# Fitting an antibody to a greasy patch ringed with charge

How do you cover oily side chains without stranding the charged ones beside them? That is the problem posed by this largely helical site on a DUF3795 domain-containing protein. Binding is judged throughout from predicted structures, and neither structures nor outcomes have been measured.

The target, possibly one domain of the full protein: MSQNQIIAVCGLICSECDIFRASENPQIAQDIAKWFKTEQGKDINIENIRCDGCRGNRNQHWSPNCWILKCCVDNRNLDYCYQCEQFPCDNLAEWADGCRSYQDALERLKKMLK

The starting antibody Fv: VH: EVQLQQSGVELVRAGSSVKMSCKASGYTYISSDMNWVKQRPGQGLEWIGYNNTGSGKAAYNEKFKGKTTLTVDKSSSTAYMQLRSLTSEDSAVYFCAREPPFSKYYILAYWGQGTTLTVSS VL: DIQMTQIPSSLSASLGDRVSISCRASQDIRKHLNWYQQKPDGTIKLLIYFSSKLYSGVPSRFSGSGSGTDYSLTISNLEQEDIATYFCQQYRIDPWTFGGGTKLEIK

Numbering runs sequentially along each chain. Residues marked heavy or light are the antibody's, and all others are the target's. Each candidate is built on and compared with the incumbent, the best design so far.

## Candidate 1: heavy Tyr50Ile

Heavy Tyr50, in CDR-H2, rests against Arg100. Predicted binding with isoleucine worsens. The new side chain only grazes the arginine, and heavy Lys57 loses its salt bridge to Asp104. Either change could contribute.

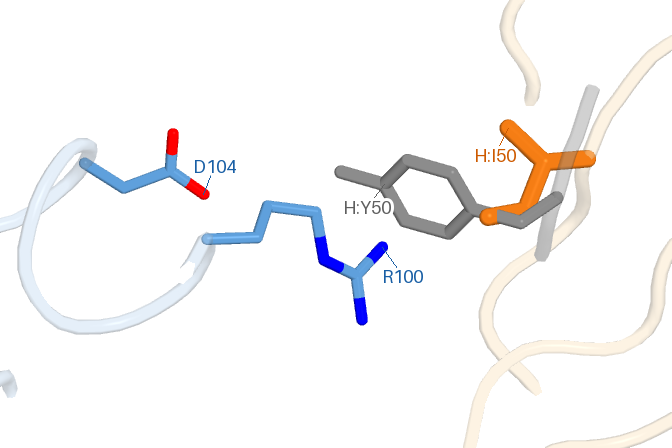
Heavy Tyr50Ile beside Arg100 and Asp104, with the old side chain gray, the new one orange and target residues blue. Dashes in these pictures mark polar contacts in a single prediction; some don't hold up in repeat predictions, and the text doesn't count them.

## Candidate 2: heavy Phe102Val

Heavy Phe102, in CDR-H3, nestles among Asp18, Ile19, Ile32, Trp35 and Phe36. Compared with the incumbent, this candidate shows essentially no change in predicted affinity. Valine still reaches Ile32 and Phe36, so a smaller hydrophobic group may suffice.

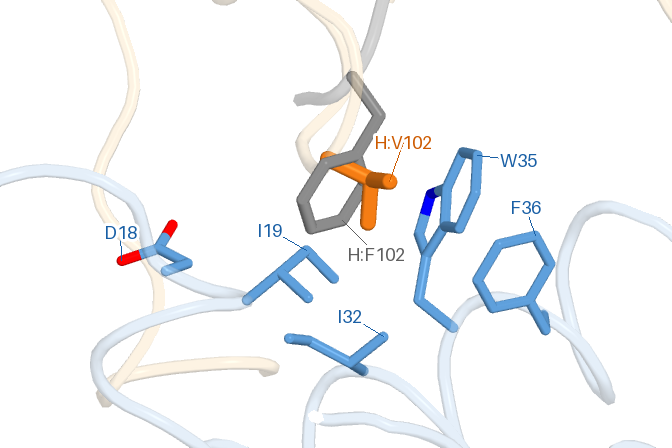
Heavy Phe102Val among Asp18, Ile19, Ile32, Trp35 and Phe36.

## Candidate 3: heavy Ile30Arg / light Trp96Ile

Heavy Ile30 lies against Asp31, Ile32 and Trp35, and light Trp96 against Arg100. Swapping in the pair is expected to leave about as good a binder. Both new residues make only glancing contact, but heavy Tyr27 shifts to hydrogen-bond with Asp18 and heavy Tyr106 adds a bond to Arg100, perhaps compensating.

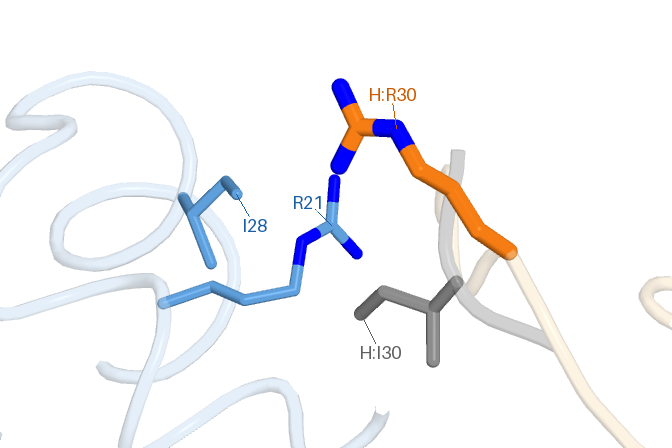
Heavy Ile30Arg near Arg21 and Ile28, with the old binder laid onto the new pose.

## Candidate 4: heavy Lys104Met / light Arg30Glu / light Arg92Asn

Heavy Lys104 brushes Cys99, while both light arginines form salt bridges with Asp97. The computed call: worse. Methionine finds Trp35, but neither light replacement holds a steady contact. Removing Asp97's partners and placing an acid nearby is a plausible cause.

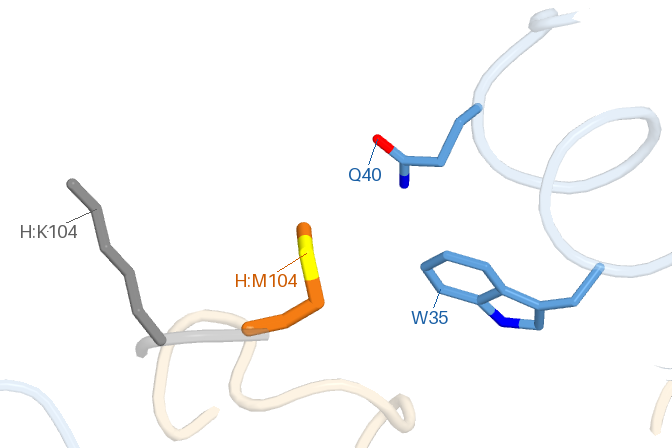
Heavy Lys104Met near Trp35 and Gln40.

## Candidate 5: heavy Phe102Lys

Heavy Phe102 again starts in its pocket around Ile19, Ile32, Trp35 and Phe36. Modelled binding with lysine worsens sharply, and no reliable bound arrangement emerges. Since valine is tolerated, the likely trouble is burying a charge among hydrophobic side chains.

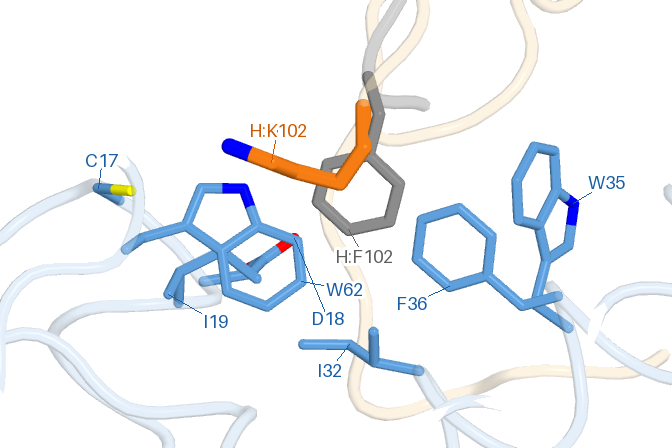
Heavy Phe102Lys with target residues including Asp18, Ile19, Ile32, Trp35 and Phe36.

## Candidate 6: heavy Tyr29Ser / heavy Gly54Tyr

Heavy Tyr29, in CDR-H1, touches Gln27, Ile28 and Asp31, while heavy Gly54, in CDR-H2, has no steady partner. The pair shows a predicted gain in affinity and becomes the incumbent. Serine gives up Gln27 but adds a side-chain hydrogen bond to Asp31, and the new tyrosine covers Glu16 and Arg21. Either could supply the gain.

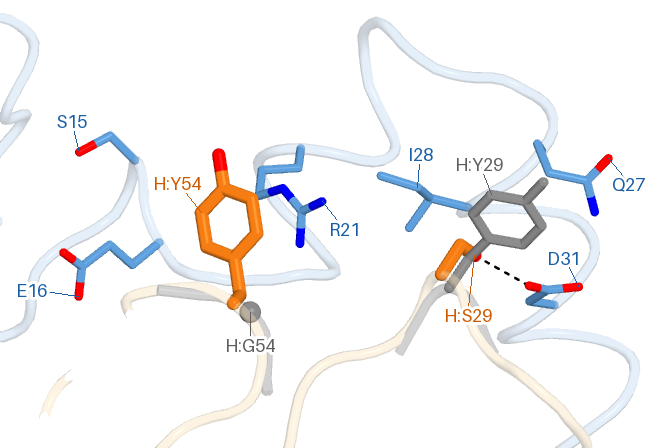
Heavy Tyr29Ser/Gly54Tyr with Glu16, Arg21, Gln27, Ile28 and Asp31.

## Candidate 7: heavy Tyr50Ser / light Arg92Tyr

Heavy Tyr50 leans on Arg100, and light Arg92 pairs with Asp97. These replacements are predicted to leave an equally good binder. Serine hardly reaches Arg100, but framework residue heavy Trp47 now does. Light Tyr92 hydrogen-bonds to Asp97 and lies against Gly98, suggesting that a neutral donor can stand in for the charge.

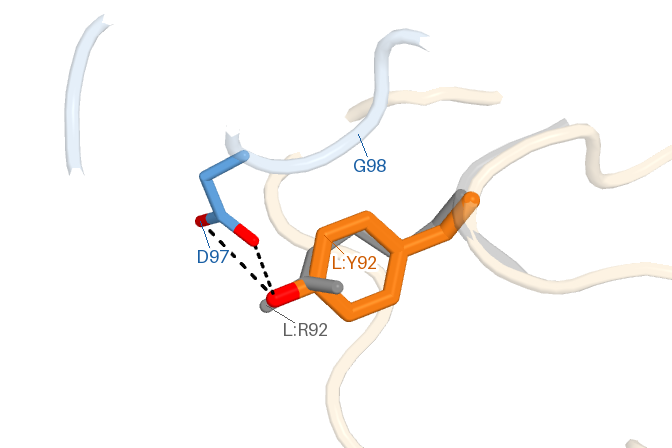
Light Arg92Tyr beside Asp97 and Gly98.

## Candidate 8: heavy Tyr27Lys / heavy Ile30Leu / heavy Asp33Glu

In CDR-H1, heavy Tyr27 covers Lys34, Trp35 and Glu39 and hydrogen-bonds to Thr38. Heavy Ile30 touches Asp18, Asp31 and Ile32, and heavy Asp33 pairs with Arg100. The predicted call: worse. Leucine and glutamate preserve their contacts while lysine keeps none, making the lost aromatic ring the main suspect.

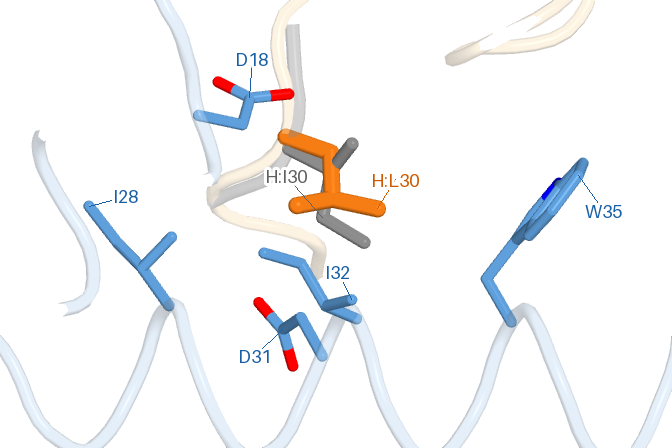
Heavy Ile30Leu among Asp18, Ile28, Asp31, Ile32 and Trp35.

## Candidate 9: heavy Thr28Glu / heavy Ser29Thr / heavy Phe102Leu

Heavy Thr28 skims Asp31, heavy Ser29 hydrogen-bonds to it, and heavy Phe102 fills the pocket. Predicted binding holds. Threonine keeps serine's bonds and leucine reaches Ile19 and Phe36, apparently conserving enough chemistry. Glutamate sits near the like-charged Asp31 without an evident net cost.

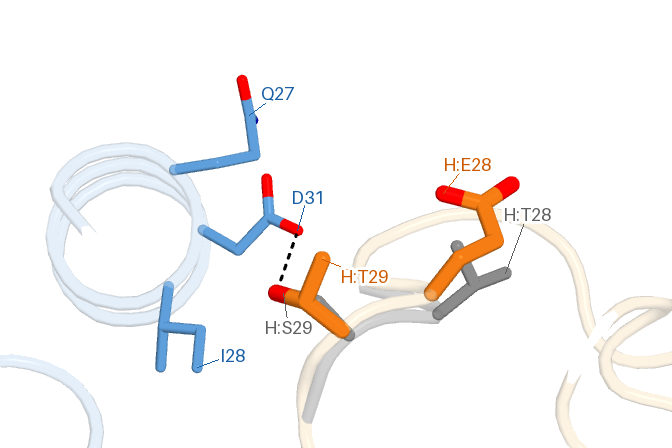
Heavy Thr28Glu/Ser29Thr beside Gln27, Ile28 and Asp31.

## Candidate 10: heavy Ser31Asn / heavy Glu99Ile / light His32Lys

Heavy Ser31 hydrogen-bonds to Asp18, heavy Glu99 pairs with Arg100, and light His32 touches Gly98. Computed affinity is about level with the incumbent's. Asparagine keeps Asp18 and adds a bond to the Glu16 backbone, while lysine lies against Asp97 and Gly98. These gains may offset the salt bridge that isoleucine gives up.

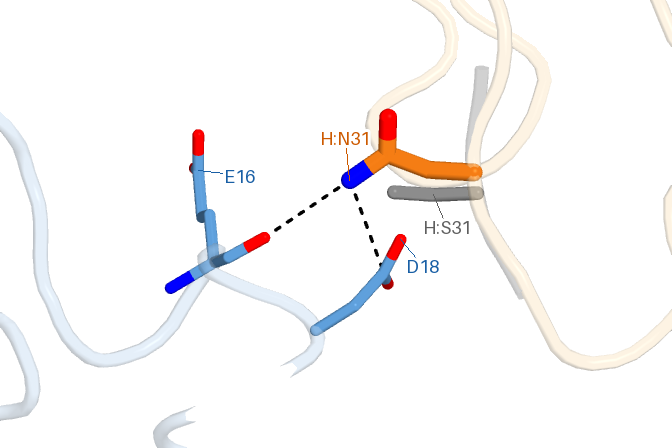
Heavy Ser31Asn beside Glu16 and Asp18.

## Candidate 11: heavy Asp33Glu / heavy Pro100Met

Heavy Asp33 forms a salt bridge with Arg100, and heavy Pro100 just reaches Trp35. Swapping both is expected to leave a similar binder. Glutamate loses the bridge this time, while methionine and heavy Ile30 settle against Trp35, possibly an even trade.

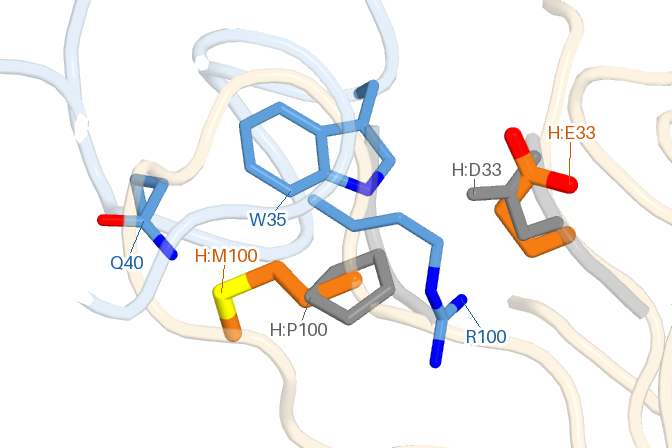
Heavy Asp33Glu/Pro100Met with Trp35, Gln40 and Arg100.

## Candidate 12: heavy Ser103Thr / light Lys53Asn

Neither heavy Ser103, in CDR-H3, nor light Lys53, in CDR-L2, steadily touches the target. The modelled call: better, so both are carried forward. The new residues make no steady contact either. Light Arg30 gains a salt bridge to Glu94, but that also appears in candidates 7 and 10, so the contacts leave this gain unexplained.

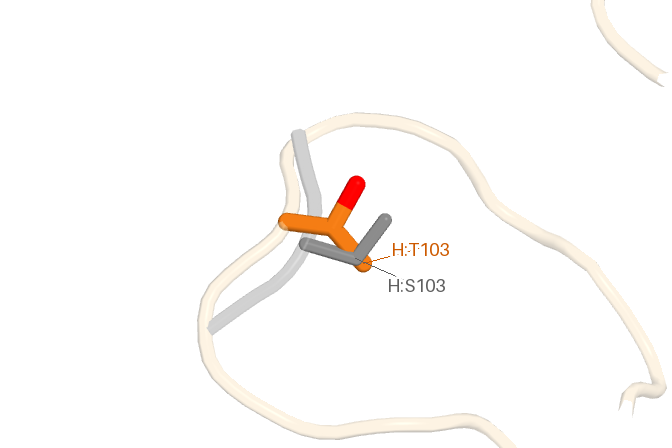
Heavy Ser103Thr, with no target residue close enough to draw.

## Candidate 13: heavy Tyr106Glu

Heavy Tyr106, in CDR-H3, rests on Cys99 and Arg100 and hydrogen-bonds to Ser101. Predicted binding with glutamate improves, giving a new incumbent. Glutamate keeps the packing and bonds to the Arg100 backbone instead, while heavy Lys104 reaches Tyr102 and light Tyr91 reaches Gly98. A slimmer, acidic side chain may let this loop seat more closely, though it forms no salt bridge.

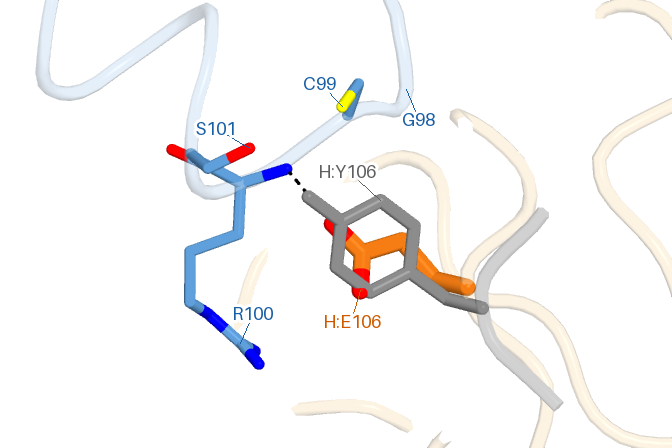
Heavy Tyr106Glu beside Gly98, Cys99, Arg100 and Ser101.

## Candidate 14: heavy Ser29Trp / heavy Ser31Arg

Heavy Ser29 and heavy Ser31 hydrogen-bond to Asp31 and Asp18, respectively. Against the incumbent, this pair shows a predicted loss of affinity. Tryptophan finds no steady partner, and arginine keeps only the bond from its backbone. Short polar side chains seem better placed to meet these aspartates.

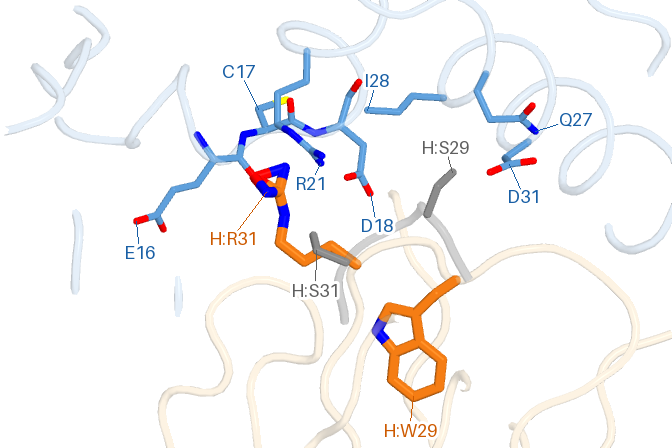
Heavy Ser29Trp/Ser31Arg near Asp18, Arg21, Ile28 and Asp31.

## Candidate 15: heavy Tyr50Leu / heavy Tyr110Glu / light Arg30Asn

Heavy Tyr50 contacts Arg100, heavy Tyr110 hydrogen-bonds to Glu39, and light Arg30 bridges Glu94 and Asp97. The swaps are predicted to make a stronger binder, which becomes the incumbent. Leucine stays against Arg100, unlike the earlier isoleucine and serine. Asparagine hydrogen-bonds to Asp97, and glutamate has no steady contact. With salt bridges lost, the contacts offer no clear reason for the gain.

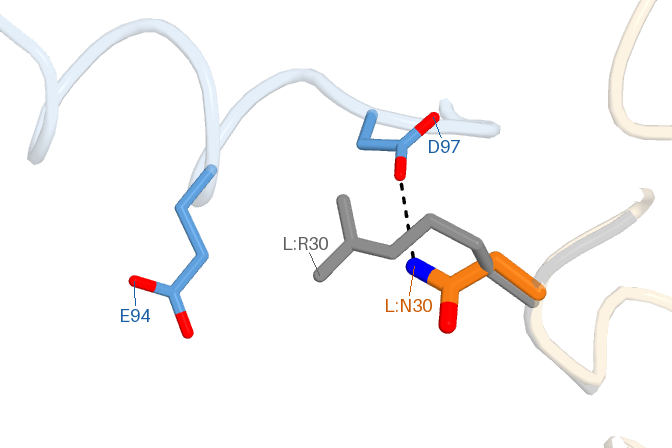
Light Arg30Asn beside Glu94 and Asp97.

## Candidate 16: heavy Tyr54Phe / light Asn30Met

Heavy Tyr54 covers Glu16 and Arg21, and light Asn30 hydrogen-bonds to Asp97. The computed call: worse. Phenylalanine keeps the packing, but methionine scarcely meets Asp97, and light His32 loses its hold there too. Lost polar contact is the likelier cause, though the missing tyrosine hydroxyl may matter.

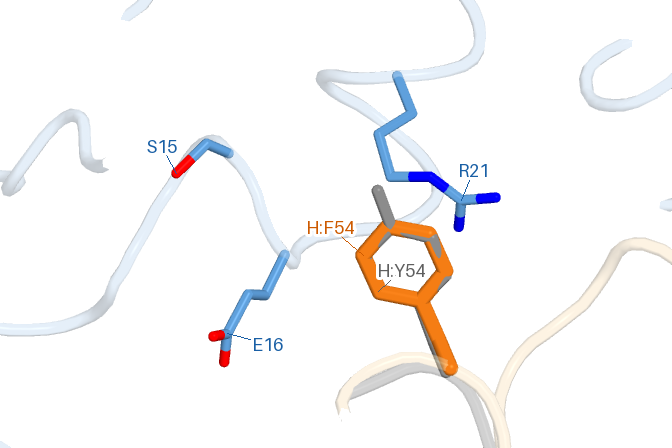
Heavy Tyr54Phe beside Ser15, Glu16 and Arg21.

## The resulting design

Candidate 15 is the best overall, predicted to bind far better than the start and with a confidently modelled interface. It carries heavy Tyr29Ser/Tyr50Leu/Gly54Tyr/Ser103Thr/Tyr106Glu/Tyr110Glu and light Arg30Asn/Lys53Asn.

Its sequence: VH: EVQLQQSGVELVRAGSSVKMSCKASGYTSISSDMNWVKQRPGQGLEWIGLNNTYSGKAAYNEKFKGKTTLTVDKSSSTAYMQLRSLTSEDSAVYFCAREPPFTKYEILAEWGQGTTLTVSS VL: DIQMTQIPSSLSASLGDRVSISCRASQDINKHLNWYQQKPDGTIKLLIYFSSNLYSGVPSRFSGSGSGTDYSLTISNLEQEDIATYFCQQYRIDPWTFGGGTKLEIK

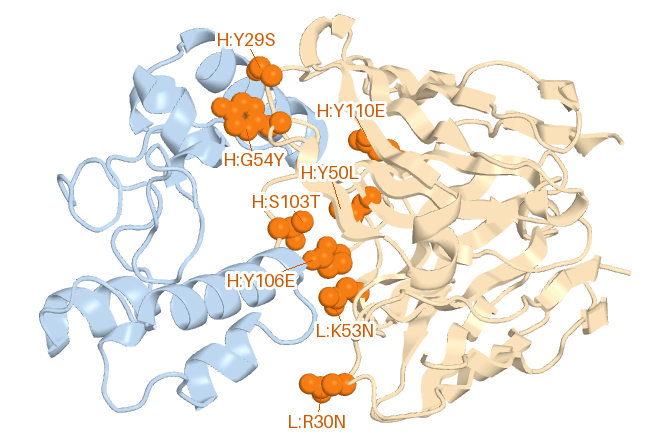
The final complex, with the target pale blue, the binder pale orange and side chains that differ from the start as orange spheres.

## What this target wants

On the helical face, the predictions favor a hydrophobic residue at heavy 102, with phenylalanine, valine and leucine all accommodated. They also favor an aromatic at heavy 27 over Lys34 and Trp35, short hydrogen-bonding side chains at heavy 29 and 31 for Asp31 and Asp18, and tyrosine at heavy 54 over Glu16 and Arg21.

Along the loop from Asp97 to Arg100, they favor polar partners for Asp97 at light 30 and 92, which need not both be charged. Glutamate at heavy 106 is the only replacement that improves predicted binding when tested alone. Arg100 is held by a salt bridge from light Asp94 and by packing from heavy Trp47, heavy Leu50 and light Trp96.

The clearest thing to avoid is lysine in the heavy 102 pocket, and isoleucine at heavy 50 also fares poorly. More tentatively, since these come from grouped replacements, the predictions argue against losing the ring at heavy 27, adding bulk at both heavy 29 and 31, or stripping Asp97 of its polar partners.